User: Which surface of Cx9C motif-containing protein 4, a mitochondrial protein from Sporidiobolaceae, does this antibody Fv cover?

Target: MPVSSDPPCHPEACAIQTCLMNKGYQEERCVAHILKLYECCATLYQQRGDGAEGGPSCPNPTVLRRKLEQMKGAAGKQ

Starting antibody: VH: QVQLQQSGAELVKPGASVKLSCKASGYIFVIYGIYWVKQRPGQGLEWIGEINPLYSKANFNEKFKSKATLTVDKSSSTAYMQLSSLTSEDSAVYYCTRPGSHGYWGQGTLVTVSA VL: DIQMTQSPASLSVSVGETVTITCRASENIDDYLAWYQQKQGKSPQLLVYAASKLEDGVPSRFSGSGSGTQYSLKINSLQSEDFGSYYCQHAVGGTMTFGGGTKLEIK

Predicted structure:
């Protein structure tokens, strides 16, 4: 389970970095991987509370929430 | 907003070492490689190396493999480059950069190697 | 390792002229090519990424084109603020390569 990884969500972070490195750091080509990381981090905070340490791979809950809203807002407007 | 803030100018003697820093903010530090670039006065841009912050693993231009050491501190979102055995050929501006669709660059750090 | 051959090395041109700078890669780089402008004493600034996509805030007189191994940056109706140095860049797979640069000077 990605949230049980050490550090948490490490496989998702690896997948993003691989994608970005191979796509010239063009985020738009890696959106699916970025979303999977954010979903993993959201699950982590849902299970452990917003005060939990997210480790090196996760933004803090406030930043995470904002990033998820931005991604949903762009998709939901269509 | 993404920002790469580099440490200040260095005046150092031949044979010494110097450690430059590049503090990143505004993004998840570990998912983007940090690249280091050298530019001598009046010269072009020359890639030194890249560090993968997730694994703390570096990849170098062969020319700089014995000159530069790259490290990161994940907790402070800071990348470091140490330059060793300095000579006058190492006098340059050194940039950190995160390439890609927005191409973020630090402001550069001037290193002057003078007897 | 990918080599980037940029030409010309320098140009002396007048305001209002059209300039084309070229960059040739030693192998197909699949449009993973960026163009940077560098003014004296400043960090490089992105103009174009993915060969042809204009960065936000960059004037439309700049355009990138090309594919495979051949790429170009075109500056239509050159302005006085466009003088400086230009570099193509490729950064994929953990490496980074720059063209040799083009110094654009006022005639």
């Amino acid at each position: 389970m990605p949230v049980s990884s050490d550090p948490p969500c490490h496989p998702e972070a690896c997948a993003i970095q691989t994608c970005l490195m191979n796509k010239g750091y063009q985020e738009e080509r890696c959106v699916a991987h970025i979303l999977k990381l954010y979903e993993c981090c959201a699950t982590l905070y849902q299970q452990r509370g917003d005060g939990a340490e997210g480790g090196p791979s996760c933004p803090n809950p406030t930043v995470l929430r904002r990033k998820l809203e931005q991604m949903k807002g762009a998709a939901g407007k269509q | 907003q993404v920002q790469l803030q580099q440490s200040g100018a260095e005046l150092v003697k031949p044979g010494a070492s110097v450690k430059l820093s590049c503090k990143a903010s505004g993004y998840i530090f570990v998912i983007y490689g940090i690249y280091w670039v050298k530019q001598r006065p009046g010269q072009g841009l020359e890639w030194i190396g890249e560090i993968n912050p997730l694994y703390s693993k570096a990849n170098f231009n062969e020319k700089f493999k014995s000159k530069a050491t790259l490290t990161v501190d994940k907790s402070s979102s800071t990348a470091y480059m140490q330059l060793s055995s300095l000579t006058s050929e190492d006098s340059a501006v050194y940039y950190c950069t995160r390439p890609g669709s927005h191409g973020y660059w630090g402001q550069g750090t001037l290193v002057t190697v003078s007897a | 390792d990918i080599q980037m051959t940029q030409s010309p090395a320098s140009l002396s041109v007048s305001v209002g002229e059209t300039v084309t700078i070229t960059c040739r890669a030693s192998e197909n780089i699949d449009d993973y090519l960026a163009w940077y402008q560098q003014k004296q004493g400043k960090s490089p600034q992105l103009l174009v990424y993915a060969a042809s996509k204009l960065e936000d805030g960059v004037p439309s007189r700049f355009s990138g084109s090309g594919s495979g191994t051949q790429y170009s940056l075109k500056i239509n109706s050159l302005q006085s603020e466009d003088f400086g140095s230009y570099y193509c860049q490729h950064a994929v797979g953990g490496t980074m390569t720059f063209g040799g640069g083009t110094k654009l000077e006022i005639k």

Expert: It covers a helical face running from target His10 to Asn22, the loop around Tyr25, the acidic pair Glu27 and Glu28, and a patch near Pro56 and Pro59. Numbering is sequential along each chain, not an antibody scheme. All structures and outcomes here are computed, not measured.

User: With heavy-chain Val30→Ile + Ile31→Thr + Gly100→Asn + light-chain Gly93→Arg, is binding tightened or loosened?

Expert: Loosened, by prediction. In the starting design, heavy-chain Val30 and Ile31 rest against target Pro56 and Ile16, and light-chain Gly93 shares a backbone hydrogen bond with target Met21. The mutant cannot be placed reliably, so contacts cannot explain the decline.

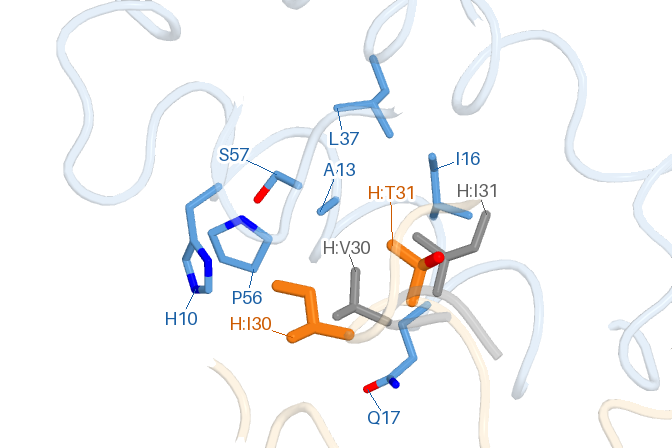
Heavy-chain Val30→Ile + Ile31→Thr, with old side chains gray, new ones orange, and target residues, including Ile16, Gln17 and Pro56, blue. Only one of the repeated predictions is pictured each time, with dashes for its possible hydrogen bonds; a bond that most other predictions lack is treated as absent in the text.

User: Does heavy-chain Val30→Ala + light-chain Gly94→Pro leave binding unchanged?

Expert: Yes, predicted binding is about the same, and the start remains the incumbent. Alanine gives up valine's packing against target Pro56 and its backbone hydrogen bond to Gln17, while proline, like glycine, only grazes target Met21. Those valine contacts seem dispensable in this setting.

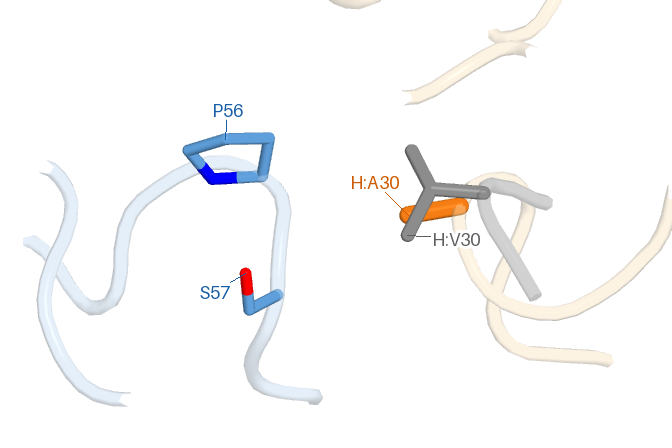
Heavy-chain Val30→Ala beside target Pro56 and Ser57.

User: Is heavy-chain Tyr55→Ser + Ser101→Asp bad news for binding?

Expert: No, the prediction is good news, and this becomes the incumbent. Ser101 only brushes the target, whereas Asp101 hydrogen-bonds to the backbone of target Glu27 and pairs backbone to backbone with Tyr25. These bonds may outweigh both the like charge of Glu27 and the loss of heavy-chain Tyr55's contact with target Cys14, though neither change is tested alone.

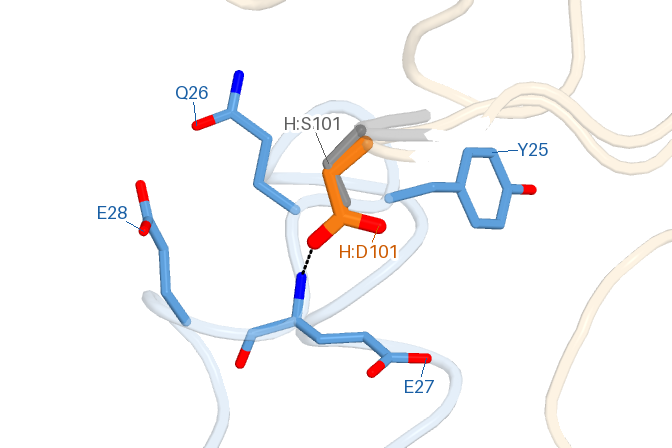
Heavy-chain Ser101→Asp beside target Tyr25 through Glu28.

User: Is the binder improved by heavy-chain Ile31→Ala + Ser55→Glu + light-chain Tyr32→Phe + Ala91→Val?

Expert: It appears so in the model, and all four changes carry forward. Light-chain Val91 packs against target Tyr25, which alanine scarcely reaches. Light-chain Phe32 keeps target Lys23 and Gly24 but, lacking a hydroxyl, loses the hydrogen bond to Arg29. Heavy-chain Ala31 still meets target Ile16, and position 55 makes no lasting contact either way. Better hydrophobic cover for Tyr25 is one plausible contributor.

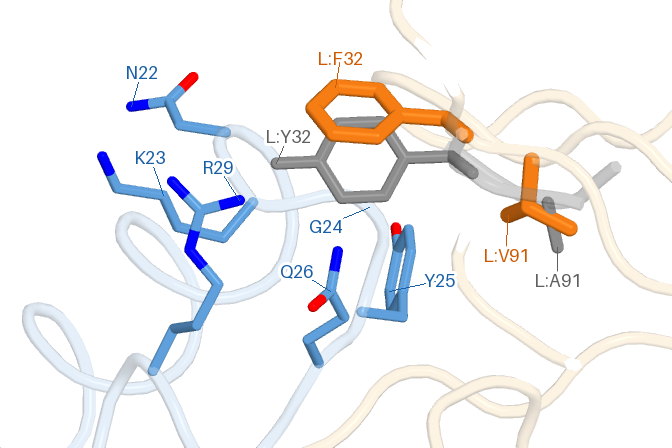
Light-chain Tyr32→Phe + Ala91→Val near target Lys23, Gly24, Tyr25 and Arg29.

User: With heavy-chain Ala31→Asn + Tyr35→Phe + light-chain Val92→Leu, is binding tightened or loosened?

Expert: Greatly tightened, by prediction, making this the incumbent. Heavy-chain Asn31 stays against target Ile16 and adds a backbone hydrogen bond to Gln17. Heavy-chain Phe35 drops a hydrogen bond to target Tyr25 but keeps the packing, and the longer light-chain Leu92 reaches target Asn22. Elsewhere, heavy-chain Leu54 and Asp101 and light-chain Tyr49 gain contact with target Gln17, Glu28 and Gln26, respectively, suggesting a closer overall fit.

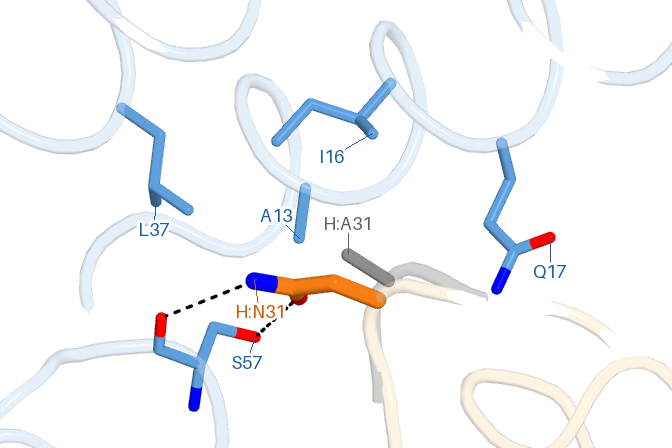
Heavy-chain Ala31→Asn near target Ile16 and Gln17.

User: Does heavy-chain Gly33→Asp + Leu54→Val + Gly100→His + light-chain Ala50→Leu leave binding unchanged?

Expert: No, predicted binding falls sharply. The incumbent's Leu54 lies along target His10, Ala13, Cys14 and Gln17, while the two glycines and the alanine just skim the target. Shortening the leucine or crowding those small positions could hurt, but without a dependable pose the cause stays open.

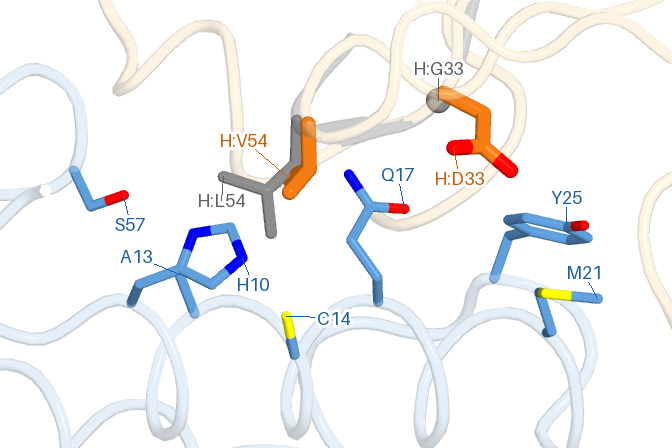
Heavy-chain Leu54→Val + Gly33→Asp, laid onto the incumbent's pose, near target His10, Cys14, Gln17 and Tyr25.

User: Is heavy-chain Phe35→Gly + Asp101→Arg + light-chain Phe32→Ser bad news?

Expert: Yes, very bad news for predicted binding. Removing the rings ends their packing against target Tyr25, Lys23 and Gly24. Arginine looks suited to target Glu27 and Glu28, yet forms no salt bridge and loses aspartate's hydrogen bonds to their backbone. Any of these losses could contribute.

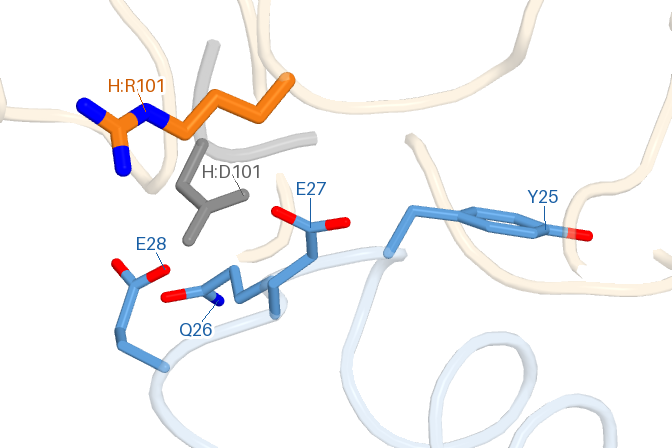
Heavy-chain Asp101→Arg beside target Tyr25 through Glu28.

User: Is the binder improved by heavy-chain Tyr32→Gly + Pro99→Thr + Asp101→Phe + light-chain Tyr49→Thr?

Expert: It appears not; computed binding worsens greatly. The tyrosines take with them packing against target Leu20 and Gln26 and hydrogen bonds to Glu27 and Glu28. Heavy-chain Thr99 hardly reaches target Tyr25, where proline sits snugly. Phenylalanine touches both glutamates without bonding to their backbone, so bulk may be a poor substitute for polar contacts here.

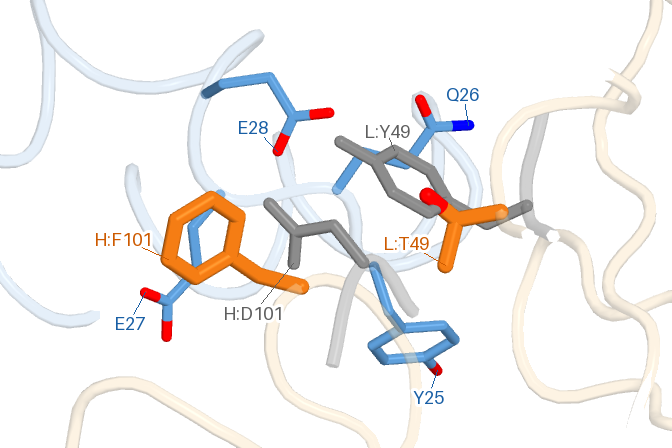
Heavy-chain Asp101→Phe + light-chain Tyr49→Thr beside target Tyr25 through Glu28.

User: With heavy-chain Ile28→Phe + Asn31→Pro + Arg98→Asn + light-chain Val91→Leu, is binding tightened or loosened?

Expert: Loosened, the model suggests. Phenylalanine adds contact with target Leu37 and Cys58, and leucine keeps valine's contact with Tyr25. However, heavy-chain Arg98's salt bridge to target Glu27 disappears, as do the backbone hydrogen bonds from heavy-chain positions 30 and 31 to target Gln17. Proline's rigid backbone may distort that loop.

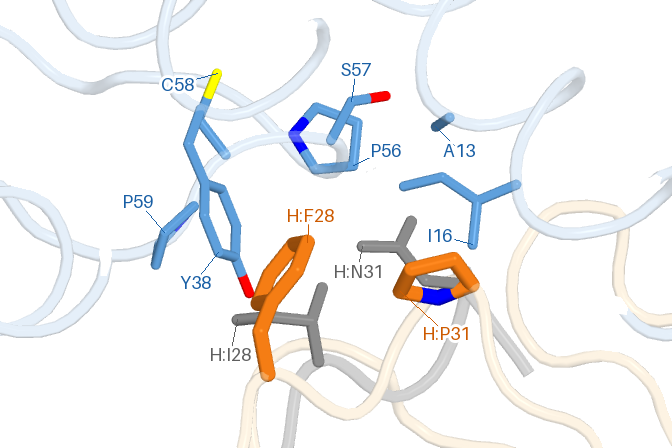
Heavy-chain Ile28→Phe + Asn31→Pro near target Ile16, Ser57, Cys58 and Pro59.

User: Does heavy-chain Asn31→Ser + Asp101→Ser + light-chain Phe32→Gly leave binding unchanged?

Expert: No, it is expected to drop steeply. Heavy-chain Ser31 keeps target Ile16 but loses the bond to Gln17. Heavy-chain Ser101 still hydrogen-bonds to target Glu27 and Glu28, though without aspartate's packing, and glycine cannot replace the ring against target Lys23 and Gly24. Hydrogen bonds to the acidic pair seem insufficient by themselves.

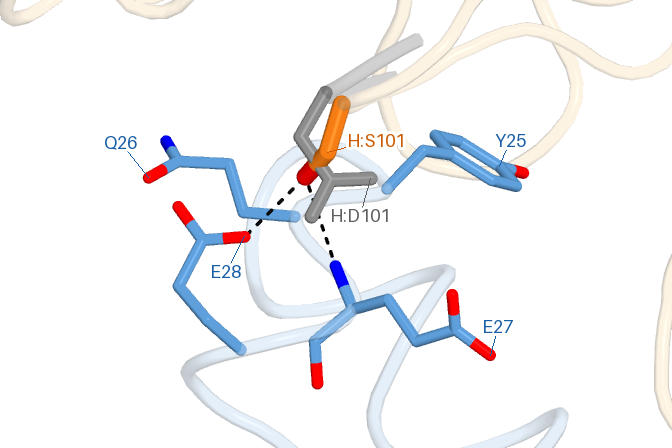
Heavy-chain Asp101→Ser beside target Tyr25 through Glu28.

User: Is light-chain Tyr49→Arg + Val91→Tyr bad news?

Expert: Yes, predicted binding weakens. Arginine trades tyrosine's packing and hydrogen bond for a salt bridge with target Glu28, and the new tyrosine covers target Gly24 as well as Tyr25. Meanwhile, heavy-chain Asn52 loses its hydrogen bond to target Gln17, and heavy-chain Leu54 its packing there. The local gains may come at the cost of the wider fit.

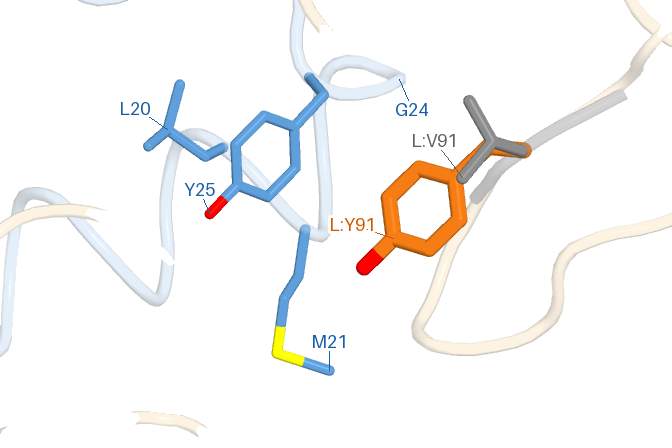
Light-chain Val91→Tyr near target Gly24 and Tyr25.

User: Is the binder improved by heavy-chain Asn31→Gly + Phe35→Leu?

Expert: It appears not; modelled binding is far worse. Glycine gives up the packing against target Ile16 and the bond to Gln17. Leucine, though hydrophobic, fails to hold target Tyr25 as the flat ring does. Both contact sites suffer together, so the blame cannot be divided.

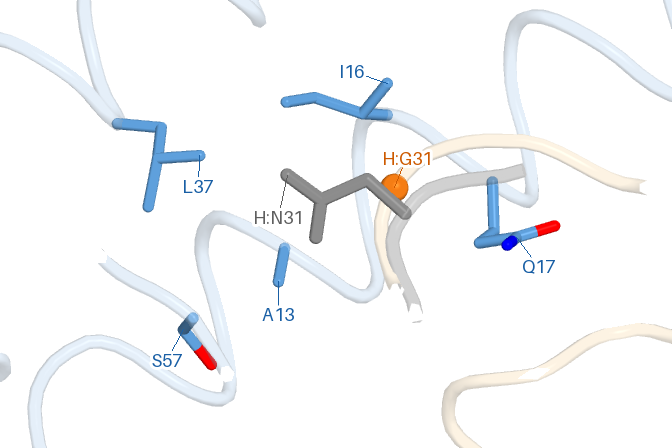
Heavy-chain Asn31→Gly near target Ile16 and Gln17.

User: With heavy-chain Asn52→Leu + Pro53→Thr + Asp101→Tyr + light-chain Lys53→Tyr, is binding tightened or loosened?

Expert: Loosened, by prediction. Leucine meets target Met21 instead of hydrogen-bonding to Gln17, although threonine supplies a new bond to Gln17. Heavy-chain Tyr101 only grazes the glutamates that aspartate holds, and lysine's salt bridge to target Glu28 is gone. A poorer grip on the acidic pair is a plausible cause.

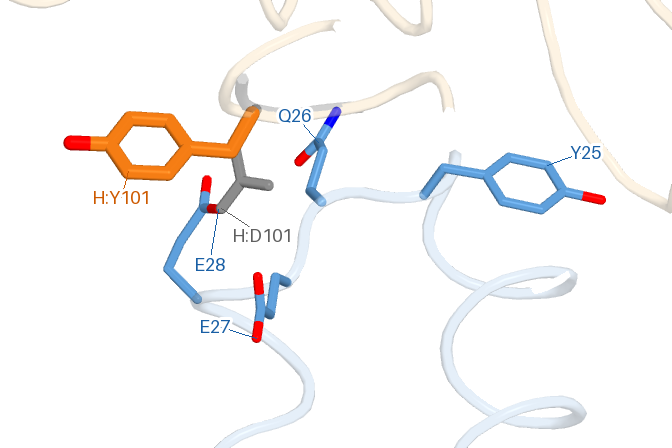
Heavy-chain Asp101→Tyr beside target Tyr25 through Glu28.

User: Does heavy-chain Ile28→Pro + Phe35→Tyr + light-chain Gly94→His leave binding unchanged?

Expert: No, computed binding goes down. Proline keeps target Pro59 but loses Ser57, and tyrosine regains its hydrogen bond to target Tyr25. Histidine rests against target Met21, while the backbone bond to Tyr25 passes from light-chain position 94 to Gly93. These trades give no clear explanation, though packing against target Gln17, Gln26 and Glu28 also thins.

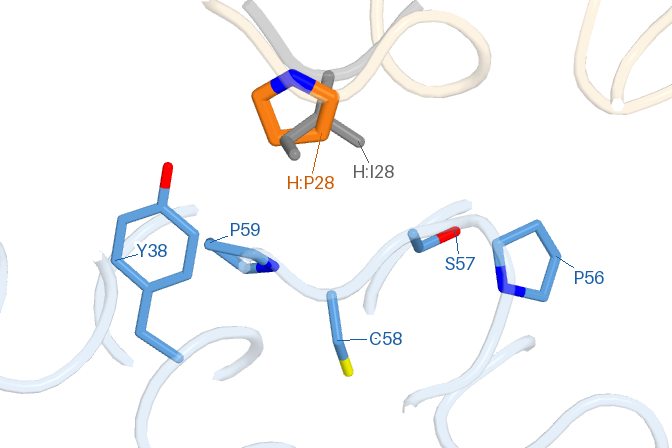
Heavy-chain Ile28→Pro near target Ser57 and Pro59.

User: Is heavy-chain Ile28→Leu + Asn52→Ile + Asp101→Lys + light-chain Val91→Phe bad news?

Expert: Yes, the predicted loss is large. Leucine swaps target Ser57 for Tyr38, and phenylalanine adds target Gly24. Isoleucine touches target Gln17 without asparagine's hydrogen bond, and heavy-chain Val30 and Asn31 lose their bonds to it too. Lysine, like arginine before it, forfeits aspartate's backbone bonds without gaining a salt bridge. The added nonpolar contact apparently fails to compensate.

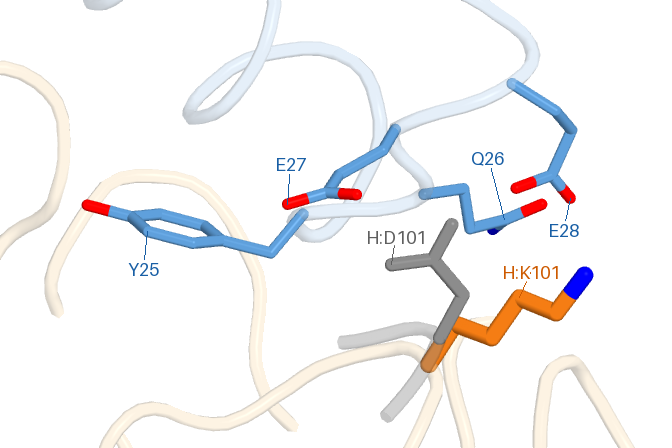
Heavy-chain Asp101→Lys beside target Tyr25 through Glu28.

User: Which design is best overall, and what does this target want?

Expert: The fifth mutant, predicted to bind far better than the start, with a confidently modelled interface. It carries heavy-chain Ile31→Asn + Tyr35→Phe + Tyr55→Glu + Ser101→Asp + light-chain Tyr32→Phe + Ala91→Val + Val92→Leu.

Final antibody: VH: QVQLQQSGAELVKPGASVKLSCKASGYIFVNYGIFWVKQRPGQGLEWIGEINPLESKANFNEKFKSKATLTVDKSSSTAYMQLSSLTSEDSAVYYCTRPGDHGYWGQGTLVTVSA VL: DIQMTQSPASLSVSVGETVTITCRASENIDDFLAWYQQKQGKSPQLLVYAASKLEDGVPSRFSGSGSGTQYSLKINSLQSEDFGSYYCQHVLGGTMTFGGGTKLEIK

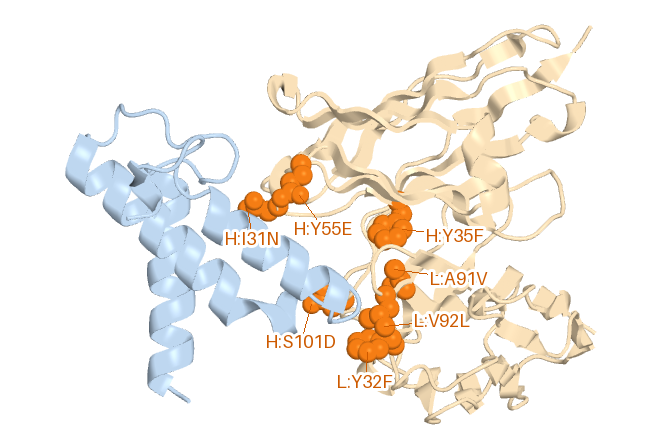
The final complex, with the target pale blue, the binder pale orange, and side chains that differ from the start as orange spheres.

Because the changes come in groups, individual preferences are inferences. The predictions favor a nonpolar enclosure for target Tyr25, built from heavy-chain Phe35 and Pro99 and light-chain Val91. Beside it, they favor a ring at light-chain position 32 against target Lys23 and Gly24, and light-chain Leu92 against target Asn22.

Along the helix, they favor hydrogen bonds to target Gln17 from heavy-chain Asn31 and Asn52, with hydrophobic support from heavy-chain Leu54. At target Glu27 and Glu28, they favor the compact heavy-chain Asp101 bonding to the backbone, hydrogen bonds from heavy-chain Tyr32 and light-chain Tyr49, and positive charge from heavy-chain Arg98 and light-chain Lys53.

They disfavor designs that strip away the contacting rings, trade these polar bonds for bulk, or put a long positive side chain at heavy-chain position 101, however acidic the nearby surface looks.